# Tuning a minibinder against a C-type lectin domain

The target, a C-type lectin domain-containing protein from Scleropages formosus: MYVFMRHTKFFSLCGLIRQVCPERWNSFKFSCYYISNEEKNWDDSRQYCTDRGADLVIIDSKEEQAFIDLFNGYFWIGLSDKEREGTWKWVDGTIMPQYEG

The starting design, a 93-residue minibinder: SLNPFPYQFGGNPFYQLLEGPPPKDREDAMKKLKKALSKPRPNREVLDIKEKKDKLIVKMKLKDGVYYYTFFFDKDGNIDVDVEEDESEKKQQ

Folding the sequences together gives this model.
């Protein structure tokens, strides 16, 4: 999967937890969202977001997923298995559960 | 230095959803959003739209449930949204 993430380019979806969002960011549920103007691979997309004081988005709920699904296109989110192939981890370090199993 | 067009900078996710330049006011934003929502998309179905003075309340059927999207529009045409799953449609228990 990391090979796909290196060679595929999508827009970067940046997320930041704030009560008041910076100019040109959109708020949803105590988070602020911003979409890059260029498509990048996953690593470059993450850098784009961190350069702006944010990170690639972490999806915490069905409602957040539904919000993101509203927008056109494919977006990188803050989930990868680059540290350990097959083990998906959010950019905040949270490991995606294999599901109760 | 020259200011490039606003659409060349990254920004608010709604800028990529709506066609053309950013909305100039509330009425323009609401019109553009309704147009964007009218486009058929394979993984969603718009069930109802209620239009108020400064918001749209949109009921959507997605693959995993039914959701209410409440879009709020300010005087400058900025769009905010709240999303809530319709729990009455979720009775599989």
């Amino acid at each position: 999967m990391y090979v796909f993430m290196r060679h595929t380019k999508f827009f970067s979806l940046c997320g930041l937890i704030r009560q008041v969002c910076p100019e040109r960011w959109n708020s949803f549920k105590f988070s602020c969202y911003y979409i890059s103007n260029e498509e990048k691979n996953w690593d470059d997309s993450r850098q784009y977001c961190t350069d702006r004081g944010a990170d690639l988005v972490i999806i915490d709920s069905k409602e957040e997923q539904a919000f993101i699904d509203l927008f056109n296109g494919y977006f990188w989110i803050g989930l990868s298995d680059k540290e350990r192939e097959g083990t998906w981890k959010w950019v905040d370090g949270t490991i995606m559960p294999q599901y109760e199993g | 230095s020259l200011n490039p067009f606003p659409y060349q900078f990254g920004g608010n996710p709604f800028y990529q959803l709506l066609e053309g330049p950013p909305p100039k006011d509330r009425e323009d934003a609401m019109k553009k959003l309704k147009k964007a929502l009218s486009k058929p998309r394979p993984n969603r179905e718009v069930l109802d739209i209620k239009e108020k003075k400064d918001k749209l309340i949109v009921k959507m059927k997605l693959k995993d449930g039914v959701y209410y999207y409440t879009f709020f529009f300010d005087k400058d045409g900025n769009i905010d949204v709240d999303v809530e799953e319709d729990e009455s449609e979720k009775k599989q228990q």

The site combines a target helix bearing A66, F67, D69 and L70, the loop residues F71 and N72 beyond it, and strands bearing N26, F28 and I35. The binder meets it with loops and a sheet. No experiment stands behind what follows: every structure and outcome is computed. Each mutant is compared with the baseline, the best design so far.

## L17A

Problem: Imagine a binder that differs only by L17A. How would its affinity compare?

Solution: Predicted affinity is far lower. The binder's loop residue L17 rests against target L70 and F71, and with alanine no reliable pose emerges. The lost hydrophobic bulk probably anchors this loop. The starting design stays.

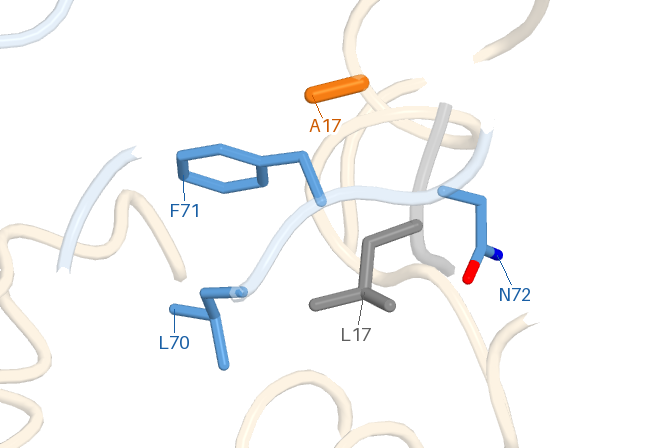
L17A overlaid on the earlier pose near target L70, F71 and N72, with the old side chain gray, the new orange and target residues blue. Throughout, dashed lines are the polar contacts of just the one model drawn; only those that persist from model to model count as bonds in the text.

## D64N+V81A

Problem: What happens to binding with D64N+V81A?

Solution: Predicted binding deteriorates sharply, with no dependable pose. In the baseline, binder D64 only grazes target K62, while V81, on the fourth strand, lies against target F67. Shrinking the valine is a plausible cause, but neither mutation is tested alone. Both are dropped.

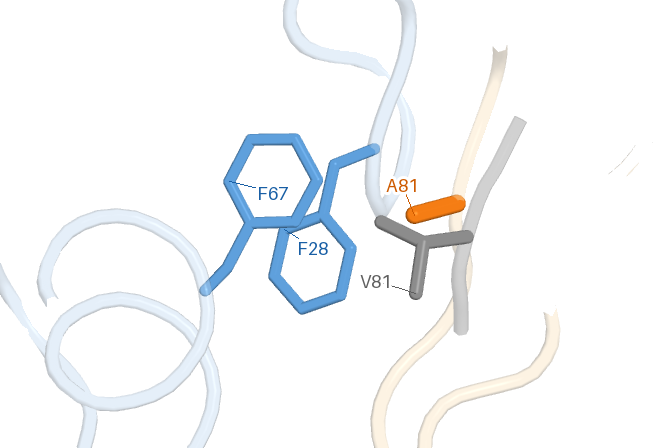
V81A beside target F28 and F67.

## P13S+D64Y

Problem: P13S+D64Y: good idea or bad?

Solution: Good, as predicted affinity rises. Binder P13 packs against target N26, Y33, I35 and F71, whereas serine only brushes W25, N26 and S27. The new Y64, in another loop, touches target Q65 and hydrogen-bonds to D69.

The pose shifts: binder Y67 reaches target K62, while binder G11 and N12 lose their backbone hydrogen bonds. The credit cannot be divided, and the pair enters the baseline.

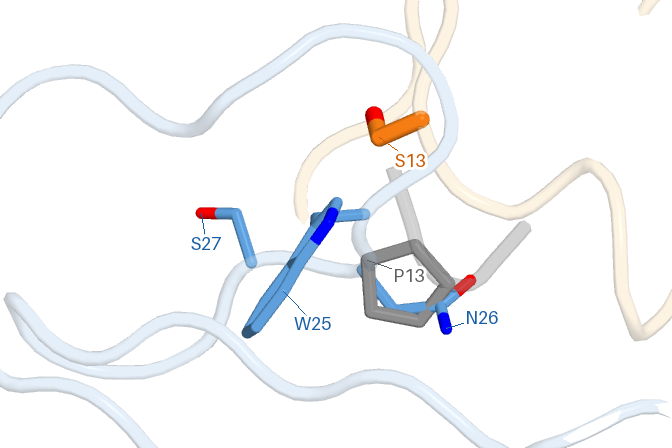
P13S near target W25, N26 and S27, with the old binder overlaid on the new pose.

## R44K

Problem: If we swap in R44K, does the binder hold on any differently?

Solution: Not really, by prediction. On the first strand, R44 hardly reaches target L70. Lysine meets target D69 and hydrogen-bonds to its backbone, but binder R41 loses its packing on target N72. The changes may cancel, and R44 stays.

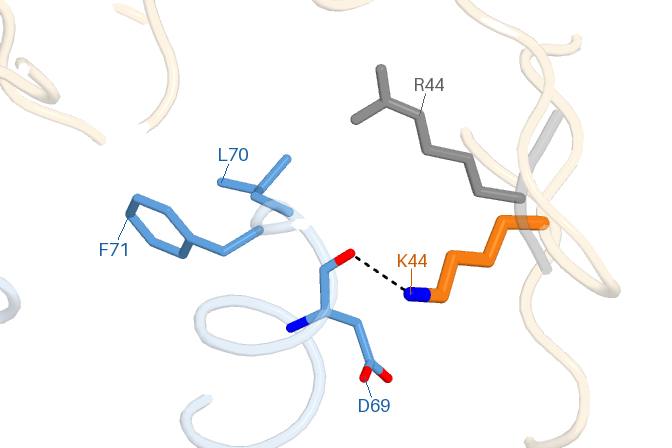
R44K beside target D69, L70 and F71.

## P4Y

Problem: What is the call on P4Y: keep, cut or indifferent?

Solution: Cut, as predicted binding worsens. The binder's loop residue P4 skims target D51 and R52, and tyrosine finds no lasting partner. The pose moves, and binder Y67 leaves target K62. Proline's rigidity may help shape this loop.

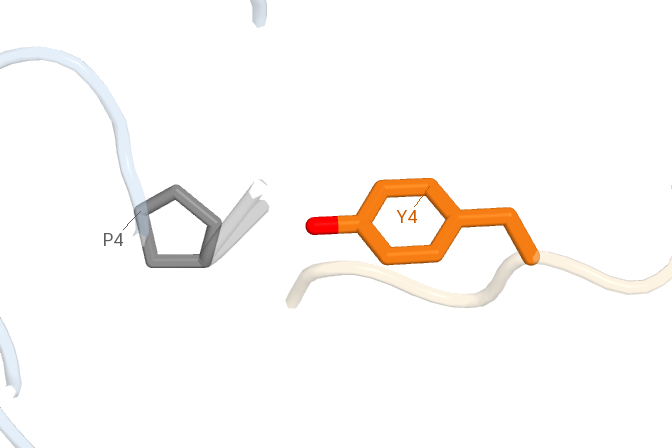
P4Y, with the old binder overlaid on the new pose and no target residue near enough to draw.

## F14L

Problem: How would affinity compare with F14L as the only change?

Solution: Predicted affinity is higher. Both side chains pack on target F67 from the binder's loop. This position loses a backbone hydrogen bond to target N26, while binder R41 gains one to the backbone of target D69. The smaller, more flexible leucine may settle more easily here. F14L joins the baseline.

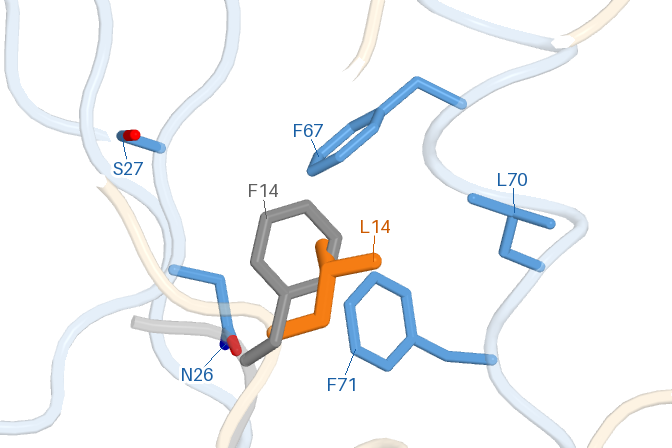
F14L among target N26, S27, F67, L70 and F71.

## S13P+V81I

Problem: What becomes of binding with S13P+V81I?

Solution: It is predicted to deteriorate greatly. Proline recovers its packing on target N26, Y33, I35 and F71, and isoleucine, like valine, meets target F67. But the pose shifts, breaking links from binder Q16, L17 and R41 to target I35, F71 and D69, respectively.

New contacts from binder N12 and R41 apparently fail to compensate. Proline may compete with Q16 for the same patch, though V81I could also be responsible. Neither is kept.

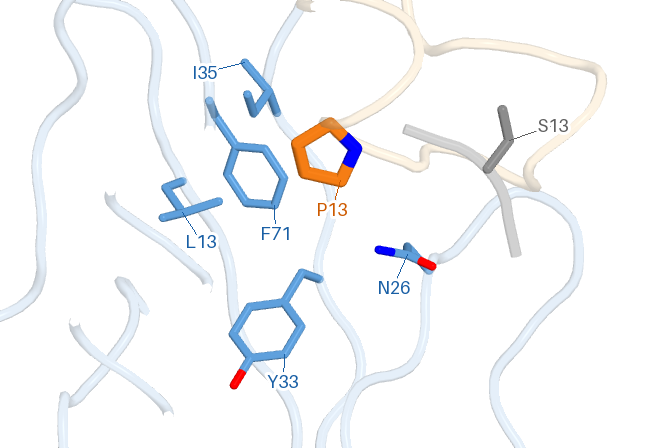
S13P near target N26, Y33, I35 and F71, with the old binder overlaid on the new pose.

## Y15F

Problem: Is Y15F a good idea or a bad one?

Solution: Neither, as predicted binding holds steady. Both rings lie against target R24, and the loop's backbone hydrogen bond to target N26 survives. The hydroxyl seems dispensable, but the baseline retains Y15.

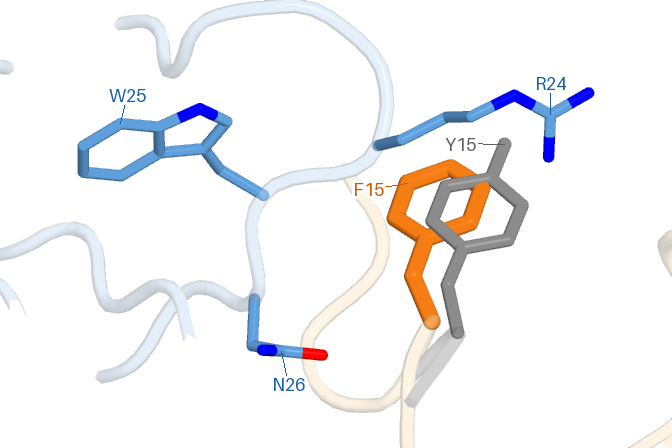
Y15F beside target R24, W25 and N26.

## L62F

Problem: Does L62F change the binder's hold?

Solution: The modelled hold is about the same. On the second strand, leucine touches target A66, while phenylalanine touches D69 instead, and binder M60 gains contact with target L70. This looks like an even exchange, and L62 remains.

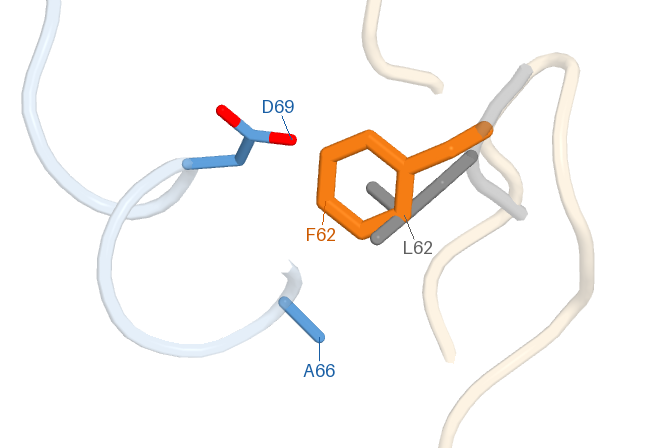
L62F beside target A66 and D69.

## Y15L+V83L

Problem: Keep, cut or indifferent for Y15L+V83L?

Solution: Cut, since predicted binding is far worse and no convincing pose forms. Binder Y15 had covered target R24, and V83, on the fourth strand, had fitted against target F28, E63 and F67. Losing the flat ring could hurt, as could crowding the valine's space, and this mutant cannot separate the two.

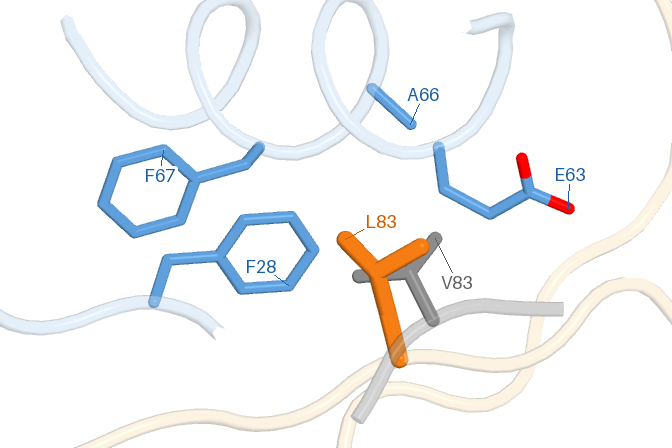
V83L among target F28, E63, A66 and F67.

## L14Y+L17W

Problem: Imagine the baseline with L14Y+L17W. Where does affinity go?

Solution: Down, by prediction. Binder position 14 leaves target F67 for R24, while tryptophan at 17 keeps the contacts with target L70 and F71. Losing the F67 contact may be the cost, although the bulky tryptophan could contribute. Both leucines stay.

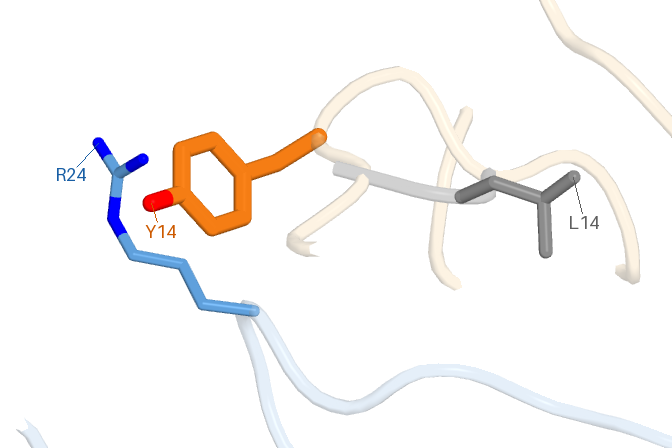
L14Y beside target R24, with the old binder overlaid on the new pose.

## R41M+F71L

Problem: What happens when the binder carries R41M+F71L?

Solution: Predicted binding falls steeply. From its loop, binder R41 hydrogen-bonds to the backbone of target D69, L70 and F71. Methionine cannot, and only touches target N72. On the binder's third strand, F71L all but gives up contact with target L70.

The pose shifts, and despite new contacts elsewhere, binder Q16 loses its bond to target I35. Either mutation could be responsible, and both are discarded.

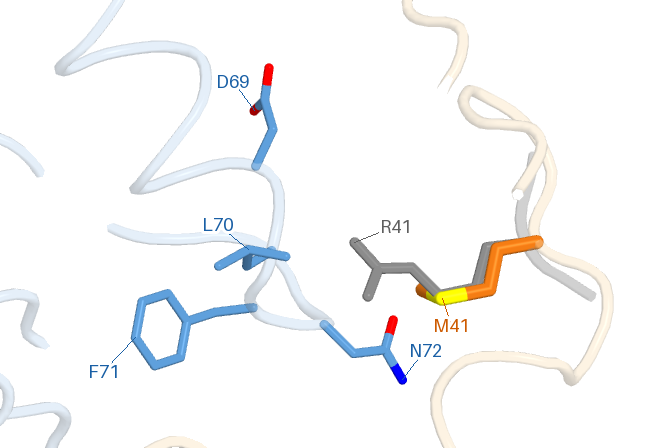
R41M beside target D69, L70, F71 and N72.

## Q16N+Y69S

Problem: Q16N+Y69S: wise or unwise?

Solution: Unwise, with a large predicted drop. The binder's loop residue Q16 hydrogen-bonds to target N26 and the I35 backbone, and packs against Y34. The shorter asparagine merely rests on target I35 and F71.

On the third strand, binder Y69 bonds to the backbone of target A66 and covers A66 and L70, whereas serine scarcely reaches L70. The pose moves. Both mutations plausibly cost necessary reach, and neither is carried forward.

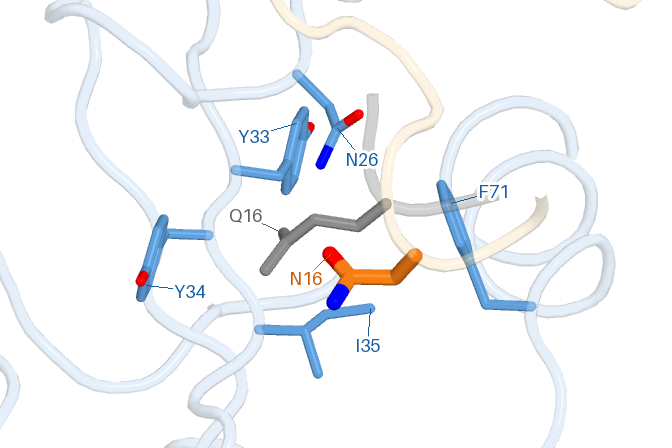
Q16N among target N26, Y33, Y34, I35 and F71.

## Y7D+D80Q

Problem: With Y7D+D80Q swapped in, is the hold any different?

Solution: Yes, it is predicted to be better. The binder's loop residue Y7 grazes target Q19 and V20, and aspartate makes no stable contact. On the fourth strand, D80 has no regular partner, but the longer, neutral glutamine hydrogen-bonds to target S27.

Binder N12 also pairs with the backbone of target S27, and binder S13 meets target F67. The new bonds may explain the gain, though neither mutation is isolated. Both enter the baseline.

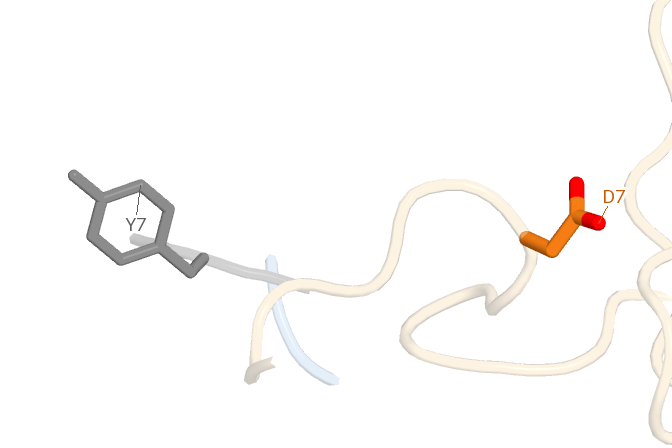
Y7D, with the old binder overlaid on the new pose and no target residue near enough to draw.

## S13T

Problem: What is the call on S13T?

Solution: Keep, as predicted binding improves. Serine bonds to the backbone of target S27 and touches F67. Threonine pairs backbone to backbone with S27, taking over from binder N12, which now hydrogen-bonds to the backbones of target Q19 and C21.

Binder L14 loses contact with target F71. Threonine's branched side chain favors an extended backbone, which may align the loop with the target strand. The baseline now carries T13.

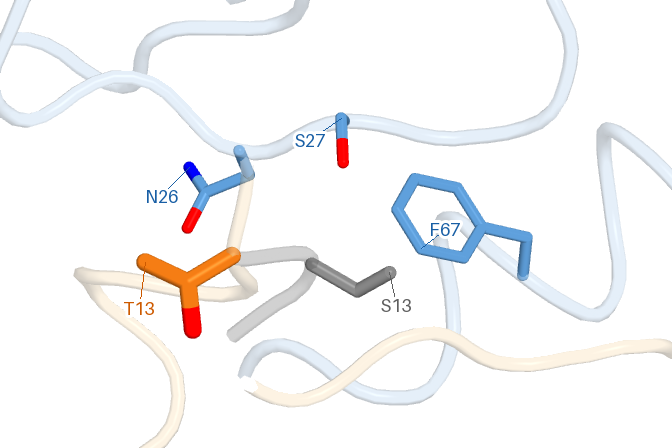
S13T near target N26, S27 and F67.

## R41Y

Problem: How would a binder differing only by R41Y compare?

Solution: Its predicted affinity is lower. Tyrosine still touches target N72 but loses arginine's bonds to the backbone of target D69, L70 and F71. Binder N12 also lets go of target Q19 and C21. As with methionine, packing apparently cannot replace arginine's hydrogen-bond donors at the end of this helix. R41 stays.

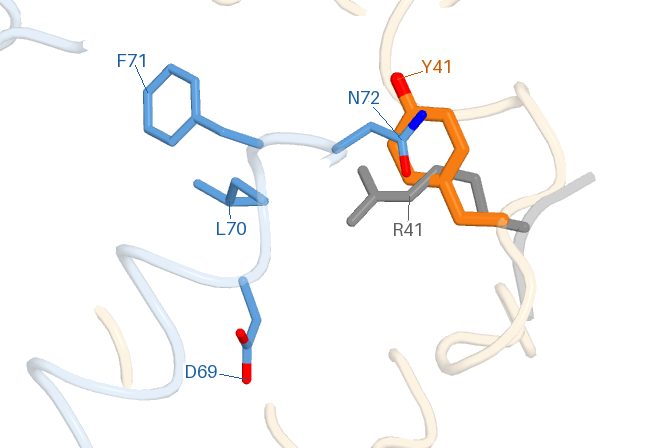
R41Y beside target D69, L70, F71 and N72.

## Q16E+V81I

Problem: What does Q16E+V81I do to binding?

Solution: Predicted binding deteriorates severely. Glutamate holds none of binder Q16's contacts with target N26, Y34, I35 and F71. Isoleucine keeps target F67, trades F28 for L70 and adds a backbone bond to S27. The pose shifts, and binder N12 leaves target Q19 and C21.

Charged glutamate cannot donate a hydrogen bond as an amide does, which may explain the loss. However, V81I also appears in an earlier sharp decline, so the blame is uncertain. Neither is kept.

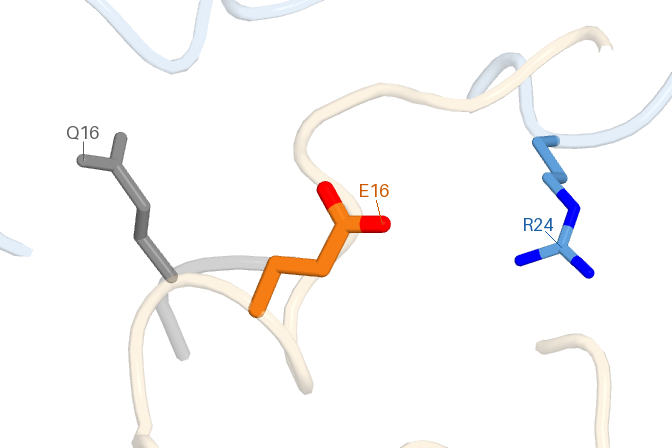
Q16E beside target R24, with the old binder overlaid on the new pose.

## What the target wants

The best design carries Y7D+P13T+F14L+D64Y+D80Q. It has a confidently modelled interface and is predicted to bind far better than the start.

Its sequence: SLNPFPDQFGGNTLYQLLEGPPPKDREDAMKKLKKALSKPRPNREVLDIKEKKDKLIVKMKLKYGVYYYTFFFDKDGNIQVDVEEDESEKKQQ

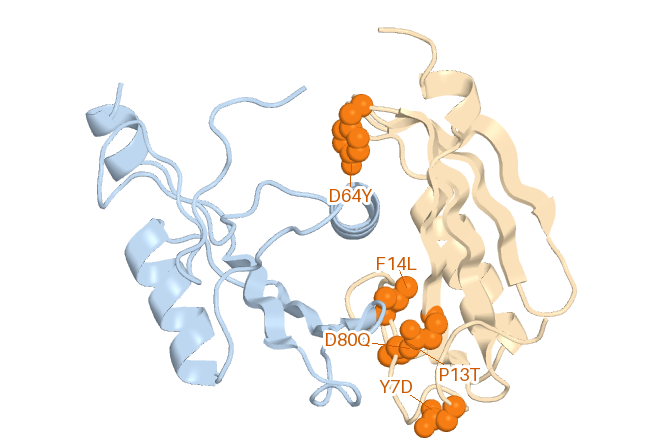
The whole final complex, with the target pale blue, the binder pale orange and side chains that differ from the start as orange spheres.

The predictions favor a binder loop that follows the target's N26–S27 strand. Threonine at 13 pairs with the strand, N12 reaches the neighboring target loop, and either tyrosine or phenylalanine at 15 covers target R24. Position 16 appears to need glutamine's length and neutral amide.

For the target's hydrophobic F28, F67, L70 and F71, the predictions favor leucines at binder 14 and 17. They also support keeping binder V81, V83, Y69 and F71, though these are only ever changed in pairs. Arginine at 41 supplies hydrogen bonds to the helix end, and binder Q80 adds one to target S27.

Binder positions 44 and 62 tolerate the substitutions tried. The predictions argue against shrinking L17, replacing R41 with a side chain that only packs, or exchanging P4 for tyrosine. Less certainly, they discourage shortening or charging Q16 and resizing either valine.